Biochemist: Let's start with the surface this binder covers: one face of a few strands and the loops beside them, on a bacteriophage protein from Alphaproteobacteria. The sequence may be only one domain of it.
Target: MFGLGDVITDHNGKTYIFVRATAAIAQFDVITFDETHSGVVAPLSLSNDARGDRAAVAPFAFASGEYGWVQIYGACTMNVLASCAANVRLNTTGTAGSLDDDGTTGAMQVEGIFLTTARGGTNGSAAGILNWPIISVTL
The binder is a 65-residue helical minibinder, and it is our first template.
Starting binder: QFDALEFFEKLIKSVKEDGMKISEEQVDFVAEMVLDSADDEDGDEFSEEELELLEELKEAVKENQ

Predicted complex (target, then binder):
Amino acid sequence: MFGLGDVITDHNGKTYIFVRATAAIAQFDVITFDETHSGVVAPLSLSNDARGDRAAVAPFAFASGEYGWVQIYGACTMNVLASCAANVRLNTTGTAGSLDDDGTTGAMQVEGIFLTTARGGTNGSAAGILNWPIISVTL
Amino acid sequence: QFDALEFFEKLIKSVKEDGMKISEEQVDFVAEMVLDSADDEDGDEFSEEELELLEELKEAVKENQ
Repeated sequence: MFGLGDVITDHNGKTYIFVRATAAIAQFDVITFDETHSGVVAPLSLSNDARGDRAAVAPFAFASGEYGWVQIYGACTMNVLASCAANVRLNTTGTAGSLDDDGTTGAMQVEGIFLTTARGGTNGSAAGILNWPIISVTL
Repeated sequence: QFDALEFFEKLIKSVKEDGMKISEEQVDFVAEMVLDSADDEDGDEFSEEELELLEELKEAVKENQ
């Protein structure tokens, strides 16, 4: 089978990793995946196996059980909550697949991921940058 | 040097033999990434052999119900 966890870097310096979606993923959702490269939209919190899991951004939607590439490096477009600020640390939210900068207790810090353009007054996508993101600590 | 023929052959095998579920949108995306990885400054096109494999991949994806 084509290798889960295989990476491609394009001529624009963007790096993608091959994963399998275990549930539906929307375009621009932030996802998490573990050592099996099974991906889900990033939830507010994860069980005890989640610490050290990796994160990525889906440039295209997946149906449940579909394989495909998600972005782990370079400039991206990613889903965030309204008013999410640029150039600050981001955390998970109650809206699965969307990040924010609000530091909500019980959310997970996501390292290696930043917005480069602040989100306006509604939830949606914004320009960001990725550097091999990981799920870090519970806030 | 990236080998587009080997890449597409491996994907085709996974879809046909292993039943790997992958959308046509993902195939179009990876085809563009593979083309962007080519070191061909005179043209941005797949060879005839690469195009044949890409078409085979697209057909396999459609048939992998």
What does it touch?

Structural biologist: Mostly greasy and aromatic side chains. Helix 1 of the binder runs over the target's M1, F2, I8 and W69, and helix 2 over Y16, P59, F60 and W69. The loop between them meets F18, E66 and Y67. The structures are models, and every change in binding was computed, not measured.

Biochemist: First variant: F7S on helix 1, S23D in the loop and V30E on helix 2. Choose one label: beneficial, detrimental or neutral?

Structural biologist: Detrimental, by prediction. F7 packs on the target's F2, I8 and W69, while S7 only grazes F2. D23 sits near the target's E66, a like charge that probably doesn't help. E30 still packs on W69 and adds an H-bond to it. With three changes together, none can be blamed alone. The template stays as it was.

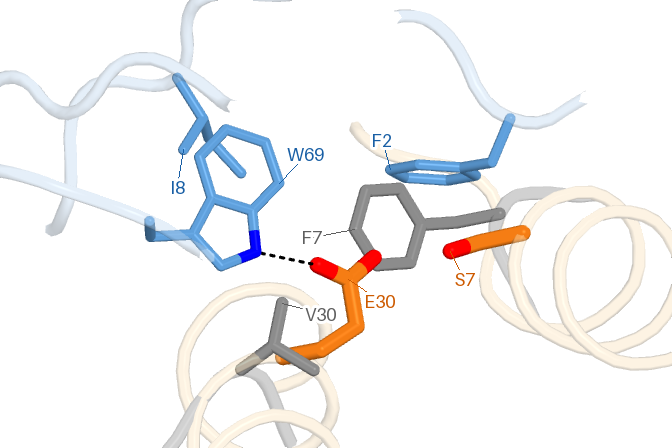
Close-up of F7S and V30E near the target's F2, I8 and W69, with old side chains in gray, new ones in orange and the target in blue. Throughout, dashed lines are the polar contacts of just the one model drawn; the text follows the consensus of the predictions, so the two can differ.

Biochemist: Next, K21E in the loop, with E25I and Q26L on helix 2. How does that look for binding?

Structural biologist: Poor; binding is predicted to deteriorate. K21 packs on the target's E66 and its side chain H-bonds to the backbone of S64. E21 loses that H-bond and sets a negative charge against E66, a likely handicap. L26 packs on F60, G68 and W69 but gives up Q26's H-bond to the backbone of W69. I25 packs on F60, just as E25 does. The variant doesn't separate these effects, and we keep the template.

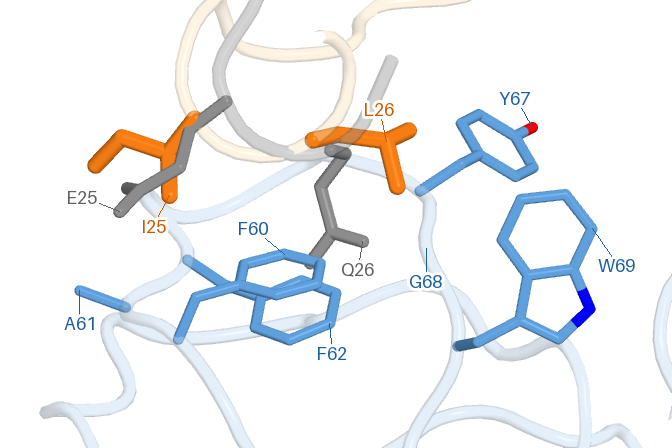
Close-up of E25I and Q26L beside the target's F60, A61, F62, Y67, G68 and W69.

Biochemist: Say we engineered K21N, S23K and V30I into the binder. Gain, loss or no real change?

Structural biologist: Loss, and a large one in the predictions. The model doesn't settle on a reliable arrangement for this variant, so there are no new contacts to interpret. In the template, K21 holds E66 and the backbone of S64, V30 packs on W69, and S23 has only slight contact with E66. Which change does the harm is unknown. None is kept.

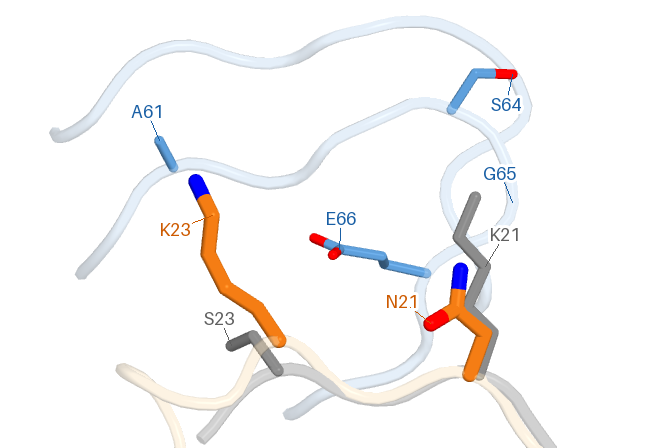
Close-up of K21N and S23K near the target's A61, S64, G65 and E66.

Biochemist: Now a single change on helix 2, Q26N. Does it cost us anything?

Structural biologist: Yes, some binding is lost, according to the model. Q26 packs on the target's G68 and H-bonds to the backbone of W69. N26 keeps the H-bond but loses the packing. Asparagine is the same kind of side chain, only shorter, so reach probably matters here. Q26 stays in the template.

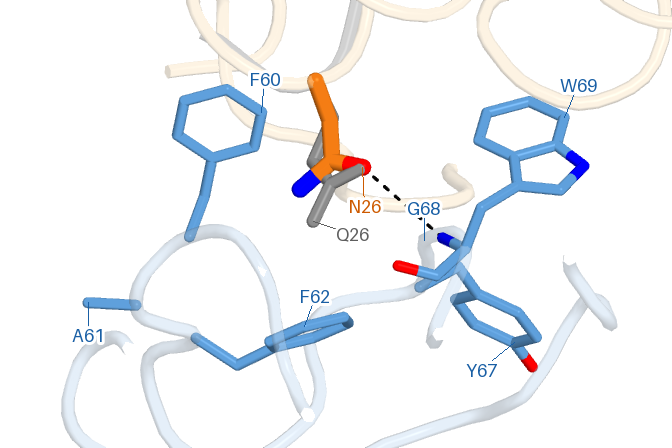
Close-up of Q26N with the target's F60, A61, F62, Y67, G68 and W69.

Biochemist: Next, S14A on helix 1, S23A in the loop and F29R on helix 2. In which direction does this push binding?

Structural biologist: Downward, and far, by prediction. F29 packs on the target's Y16, P59 and F60. R29 keeps Y16 and F60, with an H-bond to Y16, but loses P59. A14 drops S14's H-bond to the backbone of the target's F2, along with its packing on M1. A charged side chain probably suits this aromatic patch poorly, though the three changes can't be untangled. The template is unchanged.

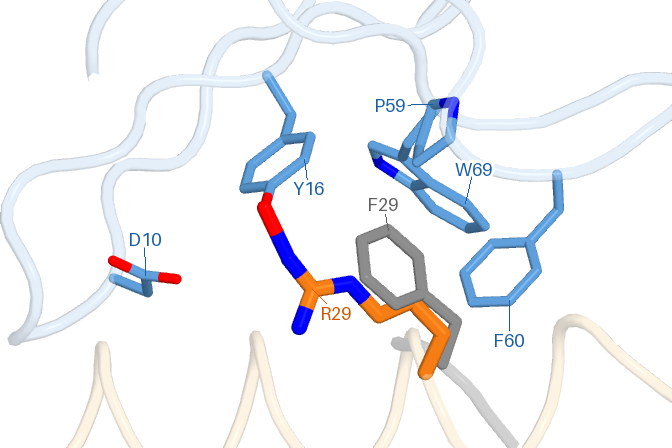
Close-up of F29R with the target's D10, Y16, P59, F60 and W69.

Biochemist: Then take S23A alone. Beneficial, detrimental or neutral?

Structural biologist: Detrimental, the model says. That is hard to read from the contacts: S23 has only a light touch on the target's E66, and A23 lightly touches A61, E66 and Y67. Next door, the binder's I22 loses its packing on W69, but whether that is the cause is unclear. S23 stays.

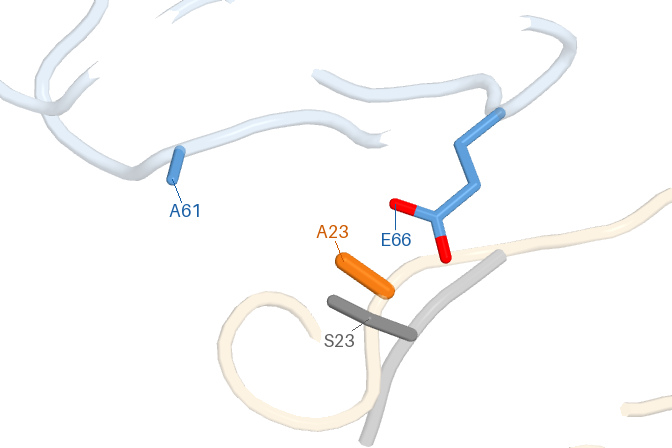
Close-up of S23A near the target's A61 and E66.

Biochemist: Here is another triple: K10R on helix 1, S23H in the loop and F29W on helix 2. How does it look?

Structural biologist: Poor; predicted binding falls a long way. R10 keeps K10's packing on the target's F2 and adds a salt bridge with D6. H23 packs on E66. W29 keeps Y16 and F60 and reaches W69, but loses P59. Elsewhere, K21, I22 and Q26 each lose packing. The larger ring at 29 may fit badly, but the variant can't prove it. We return to the template.

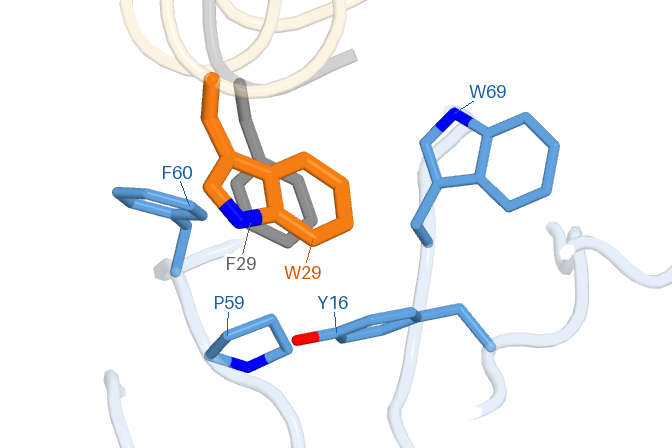
Close-up of F29W with the target's Y16, P59, F60 and W69.

Biochemist: Say we change only that helix 2 position, with F29I. Gain, loss or no real change?

Structural biologist: Loss, again a large one as modelled. I29 packs only on the target's F60, where F29 also covers Y16 and P59. Isoleucine is greasy but smaller and not aromatic, which likely explains the missing contacts. Since this change stands alone, it shows that F29 itself matters in the predictions. F29 remains.

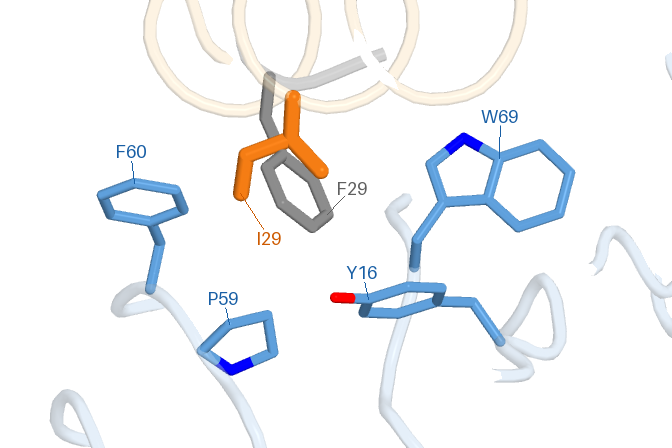
Close-up of F29I with the target's Y16, P59, F60 and W69.

Biochemist: Back to helix 1, with F7A alone. Does it cost us anything?

Structural biologist: No real cost; predicted binding holds. That is striking, because F7 packs on the target's F2, I8 and W69 and A7 barely meets F2. K21 gains packing on G65 and F29 gains packing on W69, which may compensate. Being no better, the change isn't adopted, and the template keeps F7.

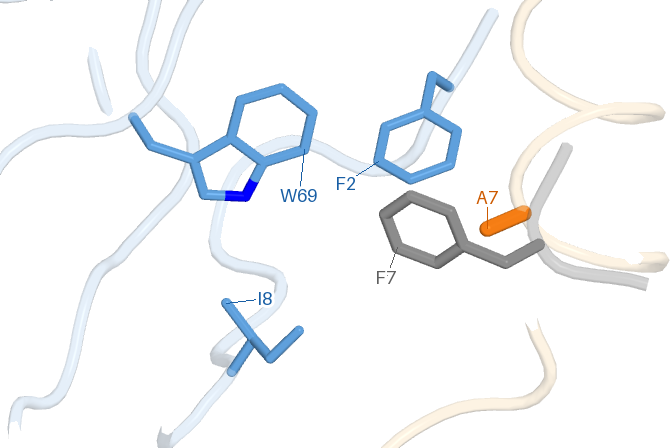
Close-up of F7A near the target's F2, I8 and W69.

Biochemist: Now F7M on helix 1, with V30G and D36S on helix 2. Which way does binding go?

Structural biologist: Upward, by prediction. M7 still packs on the target's F2 and W69, though not I8. G30 leaves only a faint contact with W69. D36 meets H11 through a backbone H-bond; S36 keeps a backbone pairing there, and adds packing and a further H-bond to H11. The gain belongs to the set, not to any one change. All three enter the template.

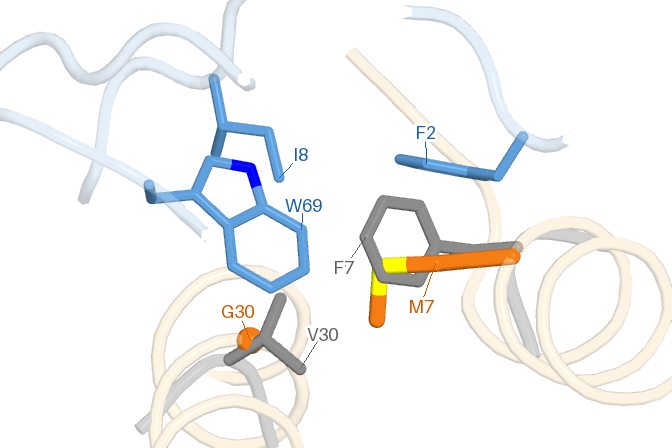
Close-up of F7M and V30G near the target's F2, I8 and W69.

Biochemist: On that new template, try F2L in the binder's leading loop, with M7S and D18N on helix 1. Which label?

Structural biologist: Detrimental, in the predictions. The binder's F2 packs on the target's F2, D6 and I8; L2 packs on M1 and I8. S7 keeps the target's F2 but loses W69. D18 H-bonds to the backbone of M1, whereas N18 has no steady contact. Less greasy cover and a lost H-bond are plausible reasons, with no way to rank them. The template stands.

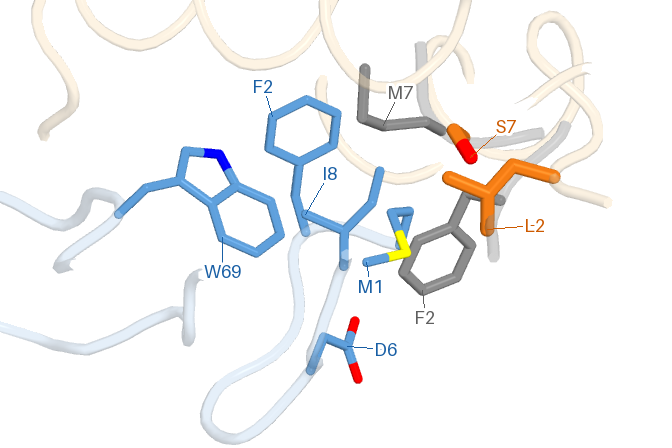
Close-up of F2L and M7S near the target's M1, F2, D6, I8 and W69.

Biochemist: What about K10R by itself? How does it look for binding?

Structural biologist: Unremarkable, with predicted binding about the same. R10 packs on the target's F2 as K10 does and adds a salt bridge with D6. That extra contact brings no visible benefit, perhaps because the charged pair is exposed to water. K10 stays.

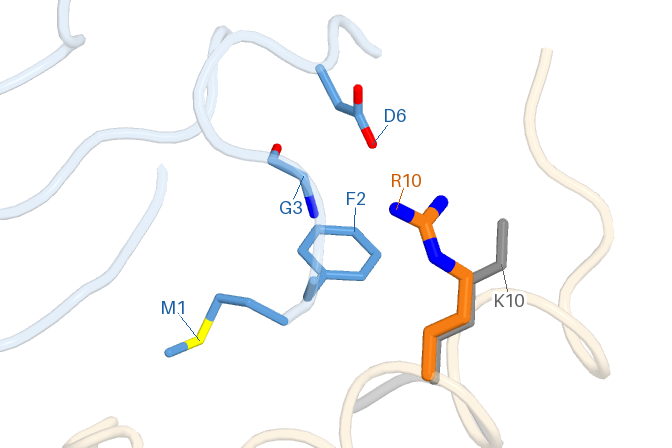
Close-up of K10R near the target's M1, F2, G3 and D6.

Biochemist: Say we engineered F2Y in the leading loop, with E25D and S37P on helix 2. Gain, loss or no real change?

Structural biologist: No real change, as computed. Y2 keeps packing on the target's F2 and D6 and adds an H-bond to D6, but leaves I8. D25 loses most of E25's contact with F60. P37 packs on H11, while S36 no longer does. Gains and losses may offset each other. None of the three is carried forward.

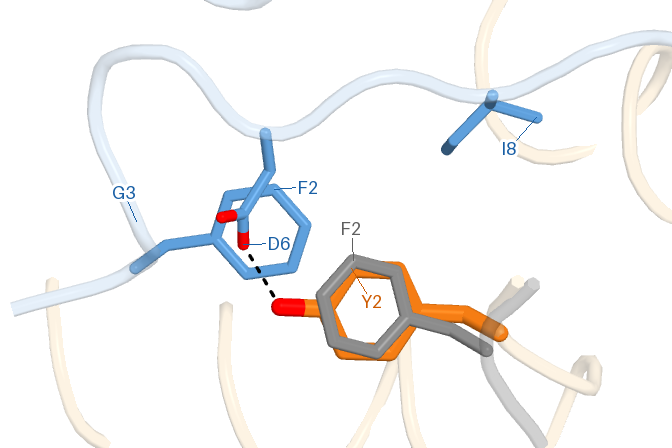
Close-up of F2Y near the target's F2, G3, D6 and I8.

Biochemist: Next, M33I alone, on helix 2. Does it cost us anything?

Structural biologist: No, it is predicted to gain binding. M33 and I33 pack on the same target residues, I8, Y16 and W69, so the local contacts don't explain the result. Elsewhere, Q26 gains an H-bond to the backbone of A61 and packing on F62, and I22 gains packing on Y67. I33 joins the template.

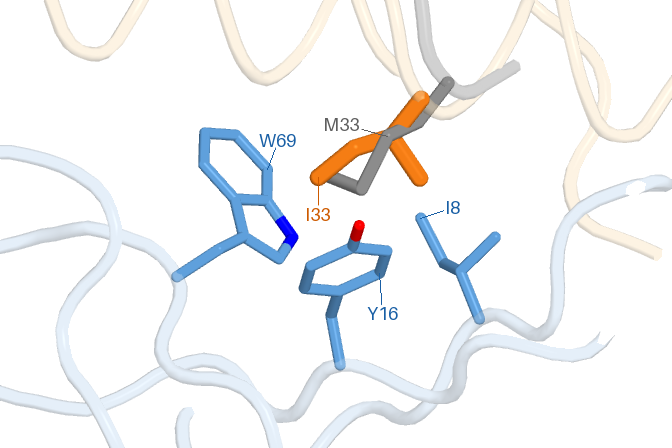
Close-up of M33I with the target's I8, Y16 and W69.

Biochemist: Now M20V, in the loop between the helices. In which direction?

Structural biologist: Downward, the model suggests. M20 packs on the target's M1, F2, F18 and Y67, but V20 only on M1 and Y67. Valine is shorter, so it probably can't span the same patch. D18 and Q26 also each lose an H-bond to the target's backbone. M20 stays.

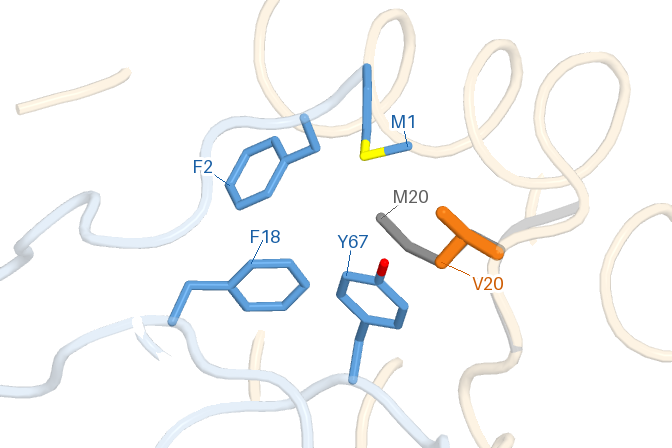
Close-up of M20V near the target's M1, F2, F18 and Y67.

Biochemist: Then M7D and S14F on helix 1, with M20W in the loop. Which label?

Structural biologist: Detrimental, and strongly so by prediction. D7 gains an H-bond to the backbone of M1 but loses M7's packing on W69. F14 has no steady contact, where S14 packs on M1 and H-bonds to the backbone of the target's F2. W20 keeps F18 and Y67, with an H-bond to Y67, but leaves M1 and F2. Bulk at 14 and 20 may be unwelcome, though the changes came together. The template is kept.

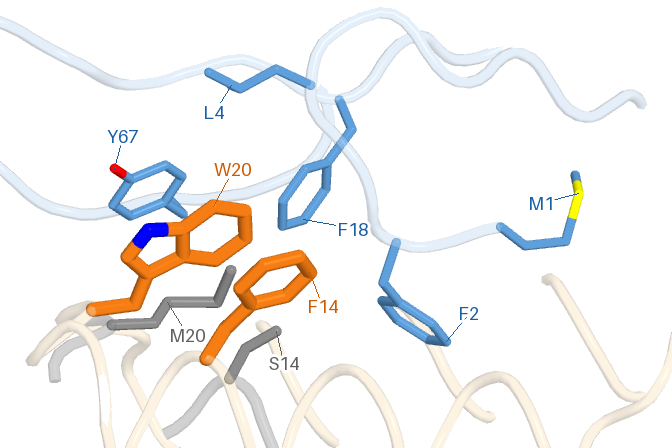
Close-up of S14F and M20W near the target's M1, F2, L4, F18 and Y67.

Biochemist: And K10D and S14L on helix 1, with E41Q in a loop further along? How does that look?

Structural biologist: Promising: predicted binding improves. D10 packs on the target's M1 and F2 and H-bonds to the backbone of F2, a link S14 made before. L14 packs on M1, a greasy match. Neither E41 nor Q41 has steady contact with the target. L11 also gains F18 and W69, while D18 loses M1. Credit goes to the set, and all three changes are carried forward.

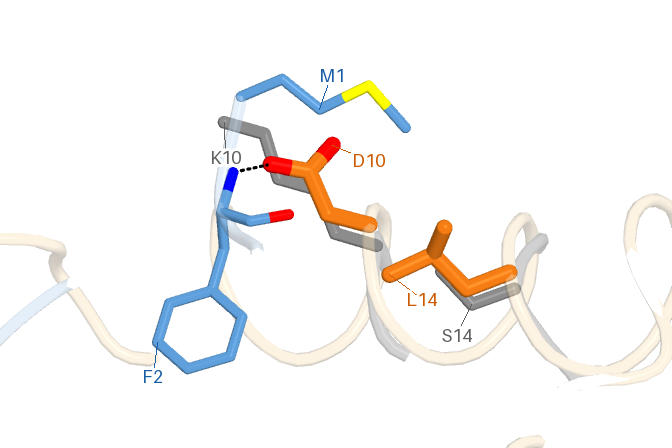
Close-up of K10D and S14L near the target's M1 and F2.

Biochemist: So where does that leave us?

Structural biologist: With this template as the best of the series, predicted to bind far better than the start. It carries F7M, K10D, S14L, V30G, M33I, D36S and E41Q.
Final binder: QFDALEMFEDLIKLVKEDGMKISEEQVDFGAEIVLSSADDQDGDEFSEEELELLEELKEAVKENQ

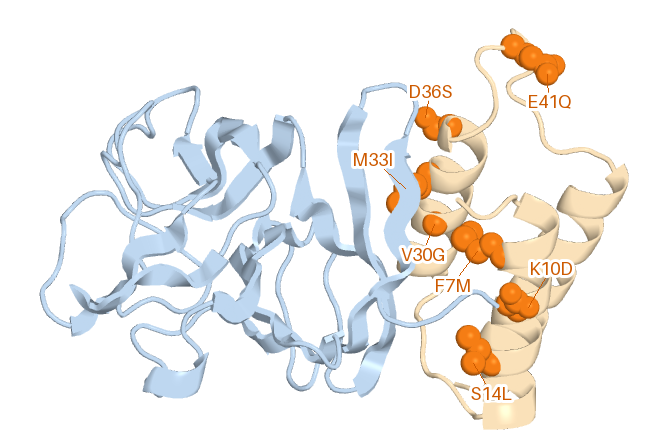
The whole final complex, with the target in pale blue, the binder in pale orange and the side chains that differ from the start as orange spheres.

Biochemist: What does this target want from a binder?

Structural biologist: The predictions favor greasy side chains of the right size over its aromatic surface. The clearest case is 29: keep phenylalanine against Y16, P59 and F60, since isoleucine alone is far worse, and arginine and tryptophan sit in variants that also fall far. At 20, methionine beats the shorter valine. At 33, isoleucine beats methionine.

Biochemist: And the polar positions?

Structural biologist: Keep glutamine at 26, where it packs and H-bonds to the target's backbone; asparagine alone is worse. Keep serine at 23, though the reason is unclear. Lysine at 21 suits E66, but its replacements were only tried in groups. Position 7 is tolerant: alanine alone holds, and methionine appears in a winning set. Aspartate at 10, leucine at 14, glycine at 30 and serine at 36 are also favored only as parts of sets. Avoid trimming or charging the side chain at 29, and don't count on an added salt bridge: arginine at 10 makes one with D6, and alone it gains nothing.